# Contact-face mutations in a three-helix minibinder against UPF0125 protein CMQ33_00125

A phenylalanine in a target loop formed the centre of the site studied here. The target was UPF0125 protein CMQ33_00125 from a Gammaproteobacteria bacterium, and the binder was a 77-residue helical minibinder. Every structure, and every gain, loss or tie described below, was computed rather than measured, and whether any of these designs binds in reality is unknown.

Target sequence: MRFVVEWSSYMAEVEVACVMGGNTVIKKLSVATGTTLGKAIMLSGIEKDLPDQDISAAAKGVFGVVRDENWQLADGDRVEIYQPLKFDPREARRRRAAKQE

Starting binder sequence: SEEARARAVSLIRRLMERFREALSVPEVDPDTLKSIFDRMEEAREFMSEEDRREYERQKRELREEMREYYEELARRQ

Computed backbone of the complex, before any changes:
């Protein structure tokens, strides 16, 4: 029993996700407990799926809450990469229209 | 397995903490809340009957917190 609990304390199952123009890229990975948000993004390899994105400049978070890259992950966390629109005027207009209401 | 049950209990407790943190955001994305809820429902399948009963009680409390959040949002609009 103790060894089972201690094993769970050492490893975290996490996801790294990014939404691209209505599509979601998700990488699932196992990391050591205490692995930072930034390290998990690097280990996920998600950058290879996002060649047009400057991930280092993107806002990032966990389940909708913005966090810095040094924030330590826990089991079950989903890291989210929030894409600024590089140049998508349709998405920007939709967001402004929604906020005006 | 017993490992899966222990992990599921810990995972759901942590996901409830994340849900409450998301409710601190002024205009949370509803899909964020849904994604957390769906993850908890998946983990529920690995729980014992006793832990599932406790989960259902805690889930009811969480839904009340979410209702209060949206009522407050409605008052601000």
């Amino acid at each position: 029993m103790r060894f089972v609990v201690e094993w769970s304390s050492y490893m975290a199952e996490v996801e790294v996700a990014c939404v691209m123009g209505g599509n979601t890229v998700i990488k699932k990975l196992s990391v050591a407990t205490g692995t930072t948000l930034g390290k998990a993004i690097m280990l996920s390899g998600i950058e290879k799926d996002l060649p047009d994105q400057d991930i280092s400049a993107a806002a990032k978070g966990v389940f909708g809450v913005v966090r810095d890259e040094n924030w330590q992950l826990a089991d079950g966390d989903r890291v989210e990469i929030y894409q600024p629109l590089k140049f998508d005027p349709r998405e920007a207009r939709r967001r402004r229209a929604a906020k005006q209401e | 397995s017993e490992e899966a049950r222990a992990r599921a209990v810990s995972l759901i407790r942590r996901l409830m903490e994340r849900f409450r943190e998301a409710l601190s955001v002024p205009e949370v994305d509803p899909d964020t809340l849904k994604s957390i809820f769906d993850r908890m429902e998946e983990a529920r399948e690995f729980m014992s009957e006793e832990d599932r009963r406790e989960y259902e009680r805690q889930k009811r409390e969480l839904r009340e917190e979410m209702r209060e959040y949206y009522e407050e949002l409605a008052r601000r609009q």

In the starting model, the binder met the target through its first two helices and the loop between them. Binder residues Leu15, Arg18, Thr32 and Ile36 surrounded target Phe63, and binder Val25 rested on target Val65. Charged pairs framed this greasy centre: binder Arg7 with target Asp75, Arg18 with Asp77, Glu21 with Arg67, and Arg39 with Glu15. Mutations were tested in rounds, each against the best design so far, called the parent sequence.

## Round 1: Arg7→Tyr, Arg14→Asp, Leu15→Asp

With Arg7→Tyr, Arg14→Asp and Leu15→Asp, the binder was predicted to hold the target far less firmly, and the parent sequence was kept. All three residues sat on helix 1. Arg7 had paired with target Asp75 and lain against Glu13, Arg14 had rested on Ala74, and Leu15 had touched Phe63. The variant's model was too uncertain to show new contacts. A plausible reason is that the set removed positive charge near Asp75 and placed a negative charge against Phe63, but the three effects cannot be separated.

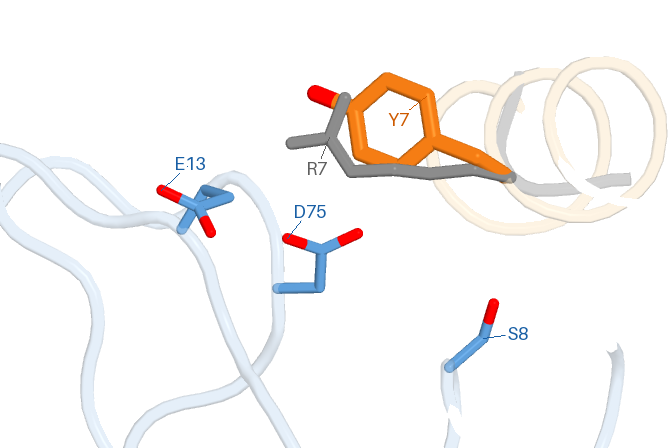
Close-up of Arg7→Tyr laid onto the earlier pose, with the old side chain in gray, the new one in orange and target residues Ser8, Glu13 and Asp75 in blue. Throughout, dashed lines are the polar contacts of just the one model drawn; the description keeps to bonds found in a majority of the models.

## Round 2: Ala22→Leu, Thr32→Ile, Arg39→Phe

With Ala22→Leu, Thr32→Ile and Arg39→Phe in place, predicted binding to the target was much weaker than for the parent sequence, which stayed in use. Ala22, late in helix 1, had only grazed target Phe63 and Val65. On helix 2, Thr32 had lain against Phe63, while Arg39 had formed a salt bridge with Glu15 and a hydrogen bond to the backbone of Gly76. No reliable pose emerged. Phenylalanine carries no charge to pair with Glu15, which may have contributed.

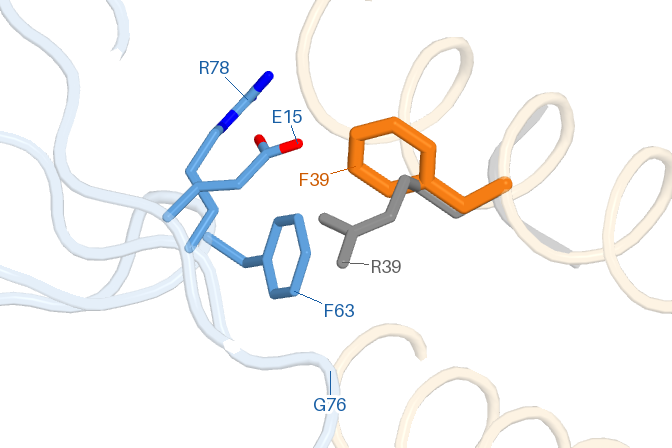
Close-up of Arg39→Phe laid onto the earlier pose, with target residues Glu15, Phe63, Gly76 and Arg78.

## Round 3: Leu11→Val, Arg14→Glu, Ala22→Leu

Basically, the combination of Leu11→Val, Arg14→Glu and Ala22→Leu pushed predicted binding downward, and it was not carried forward. In the parent, helix 1 residue Leu11 had lightly touched target Asp75 and Gly76, Arg14 had rested on Ala74, and Ala22 had brushed Phe63 and Val65. The new contacts could not be read with confidence. One possible reason is that Arg14→Glu brought negative charge towards the acidic Asp75, although the round did not isolate it.

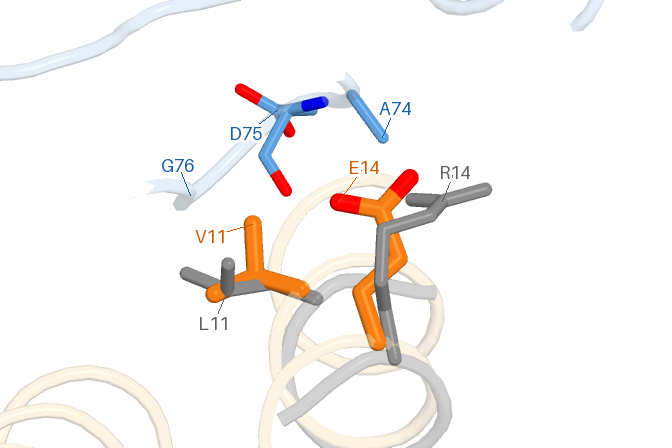
Close-up of Arg14→Glu and Leu11→Val laid onto the earlier pose, with target residues Ala74, Asp75 and Gly76.

## Round 4: Glu21→Asp

It was Glu21→Asp alone that was being evaluated, and the resulting binder was predicted to be about as tight a binder of the target as the parent sequence, which was retained. Glu21, on helix 1, had formed a salt bridge with target Arg67, and the aspartate formed the same one. The shorter side chain kept its negative charge, which probably explains the tie.

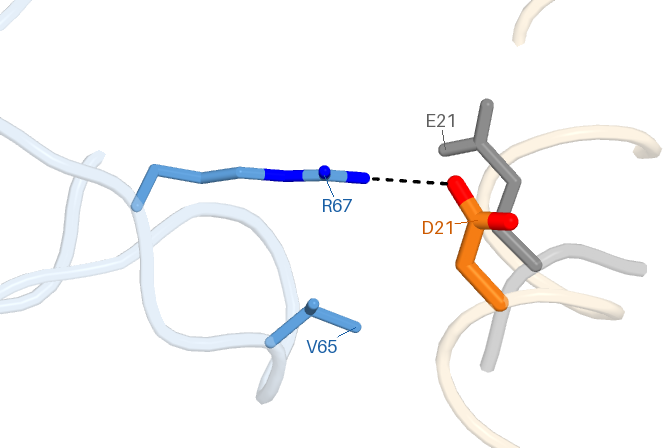
Close-up of Glu21→Asp, with target residues Val65 and Arg67.

## Round 5: Thr32→Ser

With Thr32→Ser, this binder was predicted to grip the target better, and the mutation was carried forward. Near the start of helix 2, Thr32 had lain against target Phe63. Ser32 kept that contact and added hydrogen bonds to the backbone of Gly64 and to Glu80. As the only change, it can be credited with the gain. The smaller side chain, still bearing a hydroxyl, may have fitted better among these polar partners.

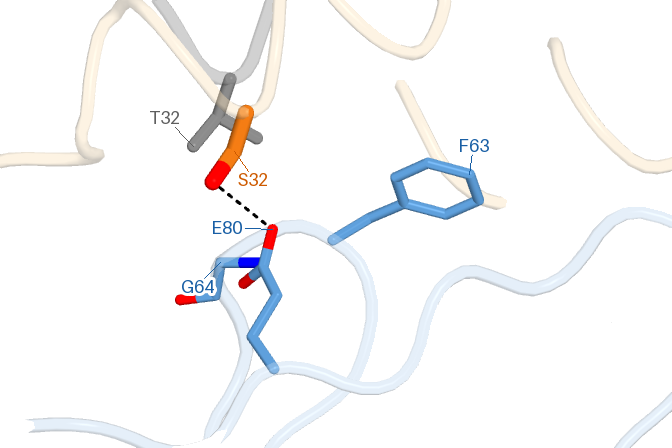
Close-up of Thr32→Ser, with target residues Phe63, Gly64 and Glu80.

## Round 6: Glu3→Ile, Ser32→Asp, Ser35→Lys

With Glu3→Ile, Ser32→Asp and Ser35→Lys, the binder was predicted to hold the target far less firmly, so Ser32 remained in the parent. Glu3, near the start of helix 1, had lightly touched target Trp7. On helix 2, Ser32 had bonded to Gly64 and Glu80, and Ser35 had made slight contact with Phe63 and Arg78. The altered interface could not be modelled reliably. Like charges offer a possible reason: Asp32 would lie near Glu80, and Lys35 near Arg78.

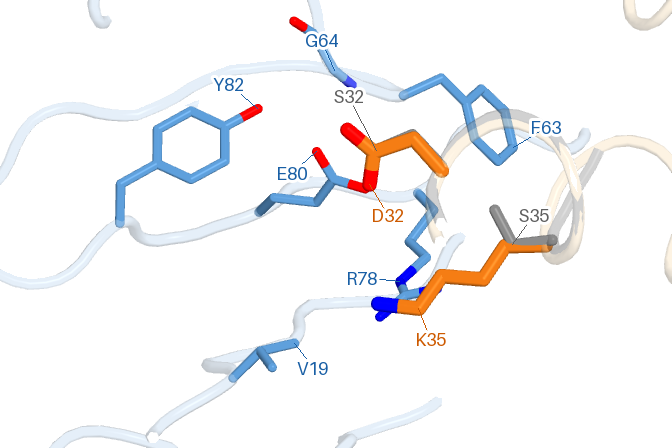
Close-up of Ser32→Asp and Ser35→Lys laid onto the earlier pose, with target residues Val19, Phe63, Gly64, Arg78, Glu80 and Tyr82.

## Round 7: Arg39→Lys

With Arg39→Lys in place, predicted binding to the target was much weaker than for the parent sequence, and the arginine stayed. By this stage Arg39, on helix 2, no longer had a lasting contact with the target, unlike in the starting model. The lysine variant gave no trustworthy pose. Both side chains are positively charged, so neither charge nor the recorded contacts explain so large a predicted loss.

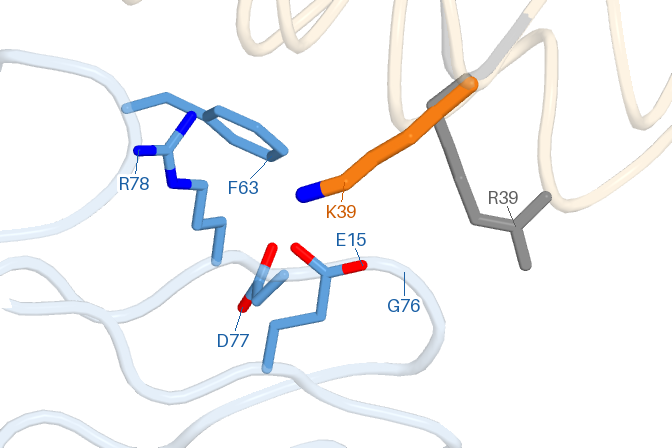
Close-up of Arg39→Lys laid onto the earlier pose, with target residues Glu15, Phe63, Gly76, Asp77 and Arg78.

## Round 8: Leu15→Met, Arg18→Leu, Glu21→Ala

Basically, the set of Leu15→Met, Arg18→Leu and Glu21→Ala pushed predicted binding sharply downward, and the parent sequence was unchanged. All three positions lined helix 1. Leu15 and Arg18 had both touched target Phe63, Arg18 had also paired with Asp77, and Glu21 had paired with Arg67. The model left the new contacts unresolved. Losing two charged partners at once is a likely contributor, though no single mutation can be blamed.

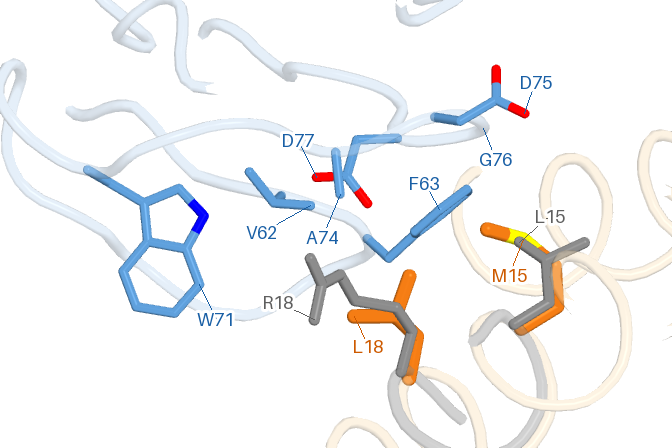
Close-up of Arg18→Leu and Leu15→Met laid onto the earlier pose, with target residues Val62, Phe63, Trp71, Ala74, Asp75, Gly76 and Asp77.

## Round 9: Met16→Gln, Phe37→Leu, Arg39→Lys

It was the trio Met16→Gln, Phe37→Leu and Arg39→Lys that was being evaluated, and the resulting binder was predicted to be a tighter binder of the target than the parent sequence. All three were carried forward. Lys39 now formed a salt bridge with target Glu15 and touched Phe63, while the unchanged binder residue Arg14 gained a hydrogen bond to the backbone of Asp75. Neither Met16 on helix 1 nor Phe37 on helix 2 had a lasting target contact, before or after mutation. Because Arg39→Lys alone had fared badly, its value seemed to depend on its companions; the contacts do not show how.

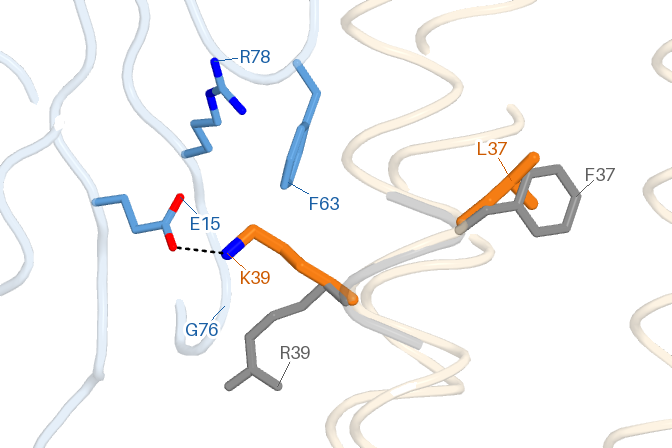
Close-up of Arg39→Lys and Phe37→Leu, with target residues Glu15, Phe63, Gly76 and Arg78.

## Round 10: Arg14→Glu, Ala22→Gly, Ile36→Val

With Arg14→Glu, Ala22→Gly and Ile36→Val, this binder was predicted to grip the target far worse, and none was kept. Arg14 had been touching target Ala74 while bonding to the backbone of Asp75 and pairing with its charge. Ala22 had skimmed Phe63 and Val65, and Ile36, on helix 2, had covered Phe63. The replacements settled into no dependable pose. Glutamate would turn an attraction to Asp75 into a repulsion, a probable but unisolated cause.

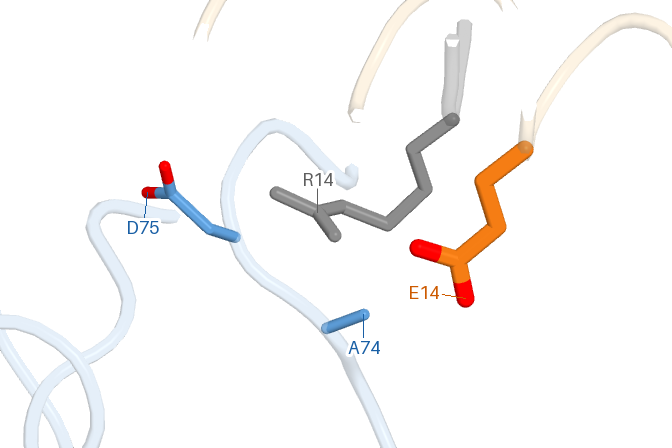
Close-up of Arg14→Glu laid onto the earlier pose, with target residues Ala74 and Asp75.

## Round 11: Leu11→Asp, Arg14→Glu, Lys39→Arg

With Leu11→Asp, Arg14→Glu and Lys39→Arg, the binder was predicted to hold the target far less firmly, and the parent sequence stood. Leu11 had made light contact with target Asp75 and Gly76, Arg14 had been bound to Asp75, and Lys39 had bridged to Glu15 beside Phe63. The resulting contacts were too uncertain to interpret. Two new negative charges near Asp75 may have been unfavourable; the share due to Lys39→Arg is unknown.

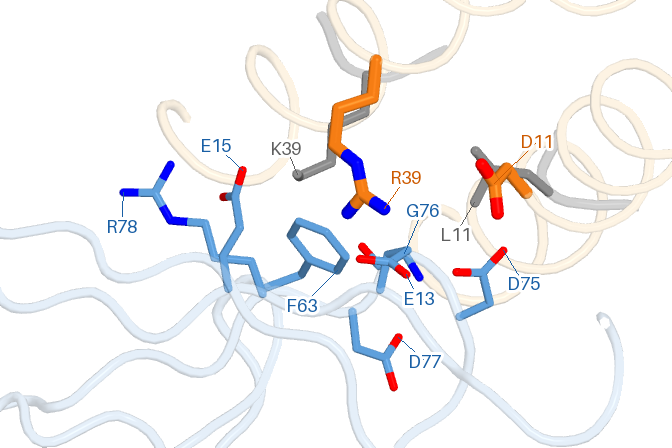
Close-up of Lys39→Arg and Leu11→Asp laid onto the earlier pose, with target residues Glu13, Glu15, Phe63, Asp75, Gly76, Asp77 and Arg78.

## Round 12: Ala6→Leu, Asp29→Asn, Asp51→Glu

With Ala6→Leu, Asp29→Asn and Asp51→Glu in place, predicted binding to the target was stronger than for the parent sequence, and all three were carried forward. They lay on helix 1, in the loop between helices 1 and 2, and on helix 3, respectively. None had a lasting target contact before or after, and binder Ser35 even lost its contact with target Arg78. The interface therefore does not explain the gain, nor can it be assigned to one mutation.

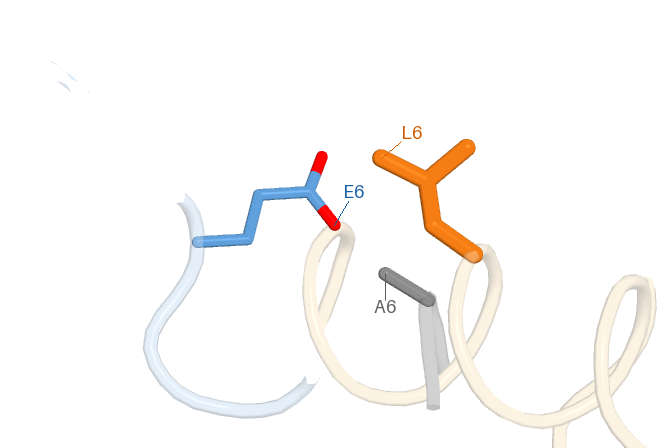
Close-up of Ala6→Leu, with target residue Glu6.

## Round 13: Lys39→Glu

Basically, Lys39→Glu pushed predicted binding sharply downward, and Lys39 was retained. On helix 2, the lysine had formed a salt bridge with target Glu15 and touched Phe63. The glutamate model gave no clear replacement contacts. With no other mutation present, the loss belongs to this change, and repulsion between Glu39 and target Glu15 is the likely reason.

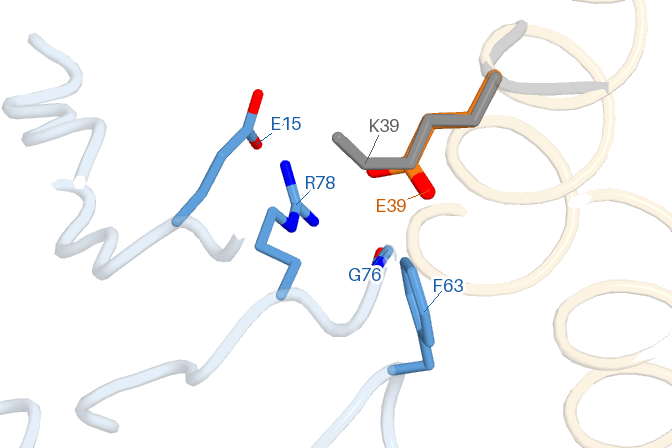
Close-up of Lys39→Glu laid onto the earlier pose, with target residues Glu15, Phe63, Gly76 and Arg78.

## Round 14: Glu3→Leu, Arg18→Glu, Asp31→Glu

It was the set Glu3→Leu, Arg18→Glu and Asp31→Glu that was being evaluated, and the resulting binder was predicted to be a much looser binder of the target than the parent sequence, which was kept. On helix 1, Glu3 had lightly touched target Trp7, while Arg18 had lain against Phe63 and Trp71 and paired with Asp77. Asp31, at the start of helix 2, had barely met Arg78. The new arrangement was not resolved. Arg18→Glu would set like charges together at Asp77, a plausible contributor.

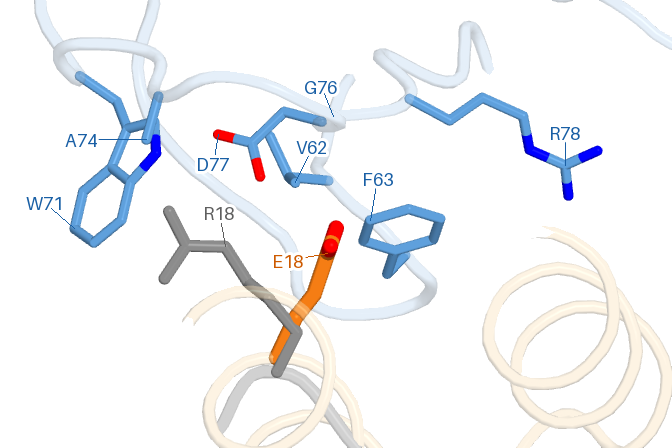
Close-up of Arg18→Glu laid onto the earlier pose, with target residues Val62, Phe63, Trp71, Ala74, Gly76, Asp77 and Arg78.

## Round 15: Glu27→Gly, Ser32→Phe, Ile36→Leu

With Glu27→Gly, Ser32→Phe and Ile36→Leu, this binder was predicted to grip the target far worse, and the parent sequence remained. Glu27, in the loop, had no lasting target contact. On helix 2, Ser32 had touched target Phe63 and bonded to Gly64 and Glu80, and Ile36 had also covered Phe63. No firm pose was obtained. Phenylalanine's side chain cannot replace serine's hydrogen bonds, which may account for part of the loss.

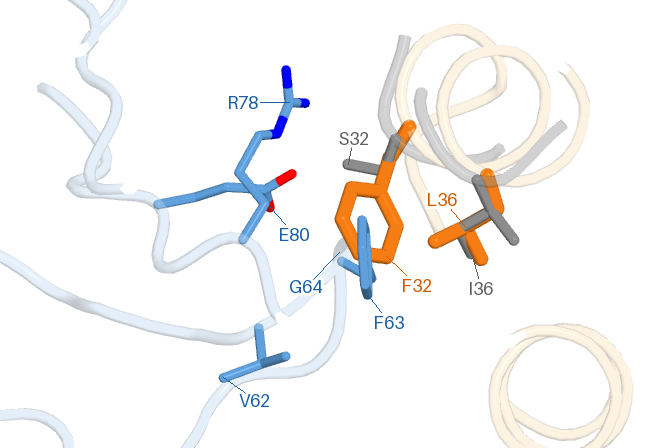
Close-up of Ser32→Phe and Ile36→Leu laid onto the earlier pose, with target residues Val62, Phe63, Gly64, Arg78 and Glu80.

## Round 16: Glu3→Asn, Ala22→Val, Pro26→Lys

With Glu3→Asn, Ala22→Val and Pro26→Lys, the binder was predicted to hold the target far less firmly, and the set was dropped. Asn3, on helix 1, lost the light touch on target Trp7; Val22 still only grazed Phe63 and Val65; and position 26, in the loop, had no lasting contact either way. The whole pose shifted, and binder Ser32 lost its hydrogen bond to target Glu80. That loss may have contributed, but its origin among the three mutations is unclear.

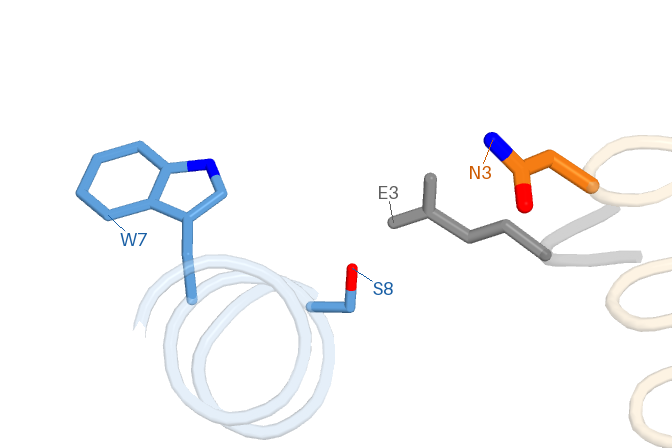
Close-up of Glu3→Asn, with target residues Trp7 and Ser8.

## Final design

The best design overall was the one from round 12, combining Ala6→Leu, Met16→Gln, Asp29→Asn, Thr32→Ser, Phe37→Leu, Arg39→Lys and Asp51→Glu. It was predicted to bind far better than the starting sequence, with a confidently modelled interface.

Final binder sequence: SEEARLRAVSLIRRLQERFREALSVPEVNPDSLKSILDKMEEAREFMSEEERREYERQKRELREEMREYYEELARRQ

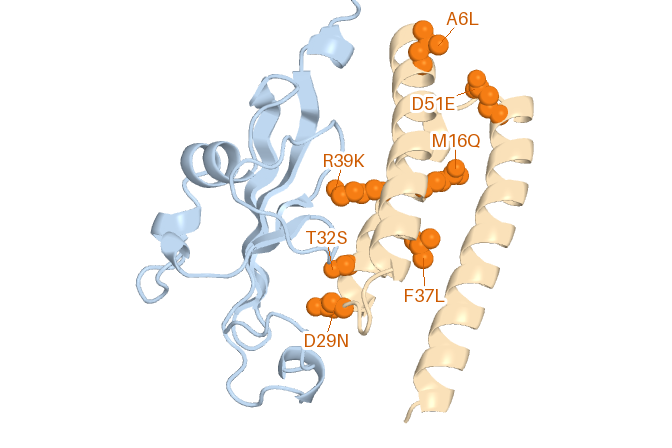
The whole final complex, with the target in pale blue, the binder in pale orange and the side chains that differ from the start as orange spheres.

## What this target wants from a binder

The predictions favored a greasy centre ringed by matched charges. Binder Leu15 and Ile36 covered target Phe63, and every set that replaced either one lost, although neither was tested alone. Positive side chains at binder positions 7, 14 and 18 suited target Asp75 and Asp77. Acidic replacements at 14 and 18 appeared only in losing sets, so avoiding them is sensible but not proven necessary. At position 21, a negative charge suited target Arg67, and aspartate served about as well as glutamate.

Position 32 favored a small hydroxyl side chain: serine outdid threonine in a direct comparison, while isoleucine, aspartate and phenylalanine appeared only in losing combinations. Position 39 favored lysine in the final background, and glutamate there was clearly disfavored, yet the same lysine had failed in an earlier background. Mutations away from the interface also accompanied predicted gains, so contacts alone did not account for everything that made a design better.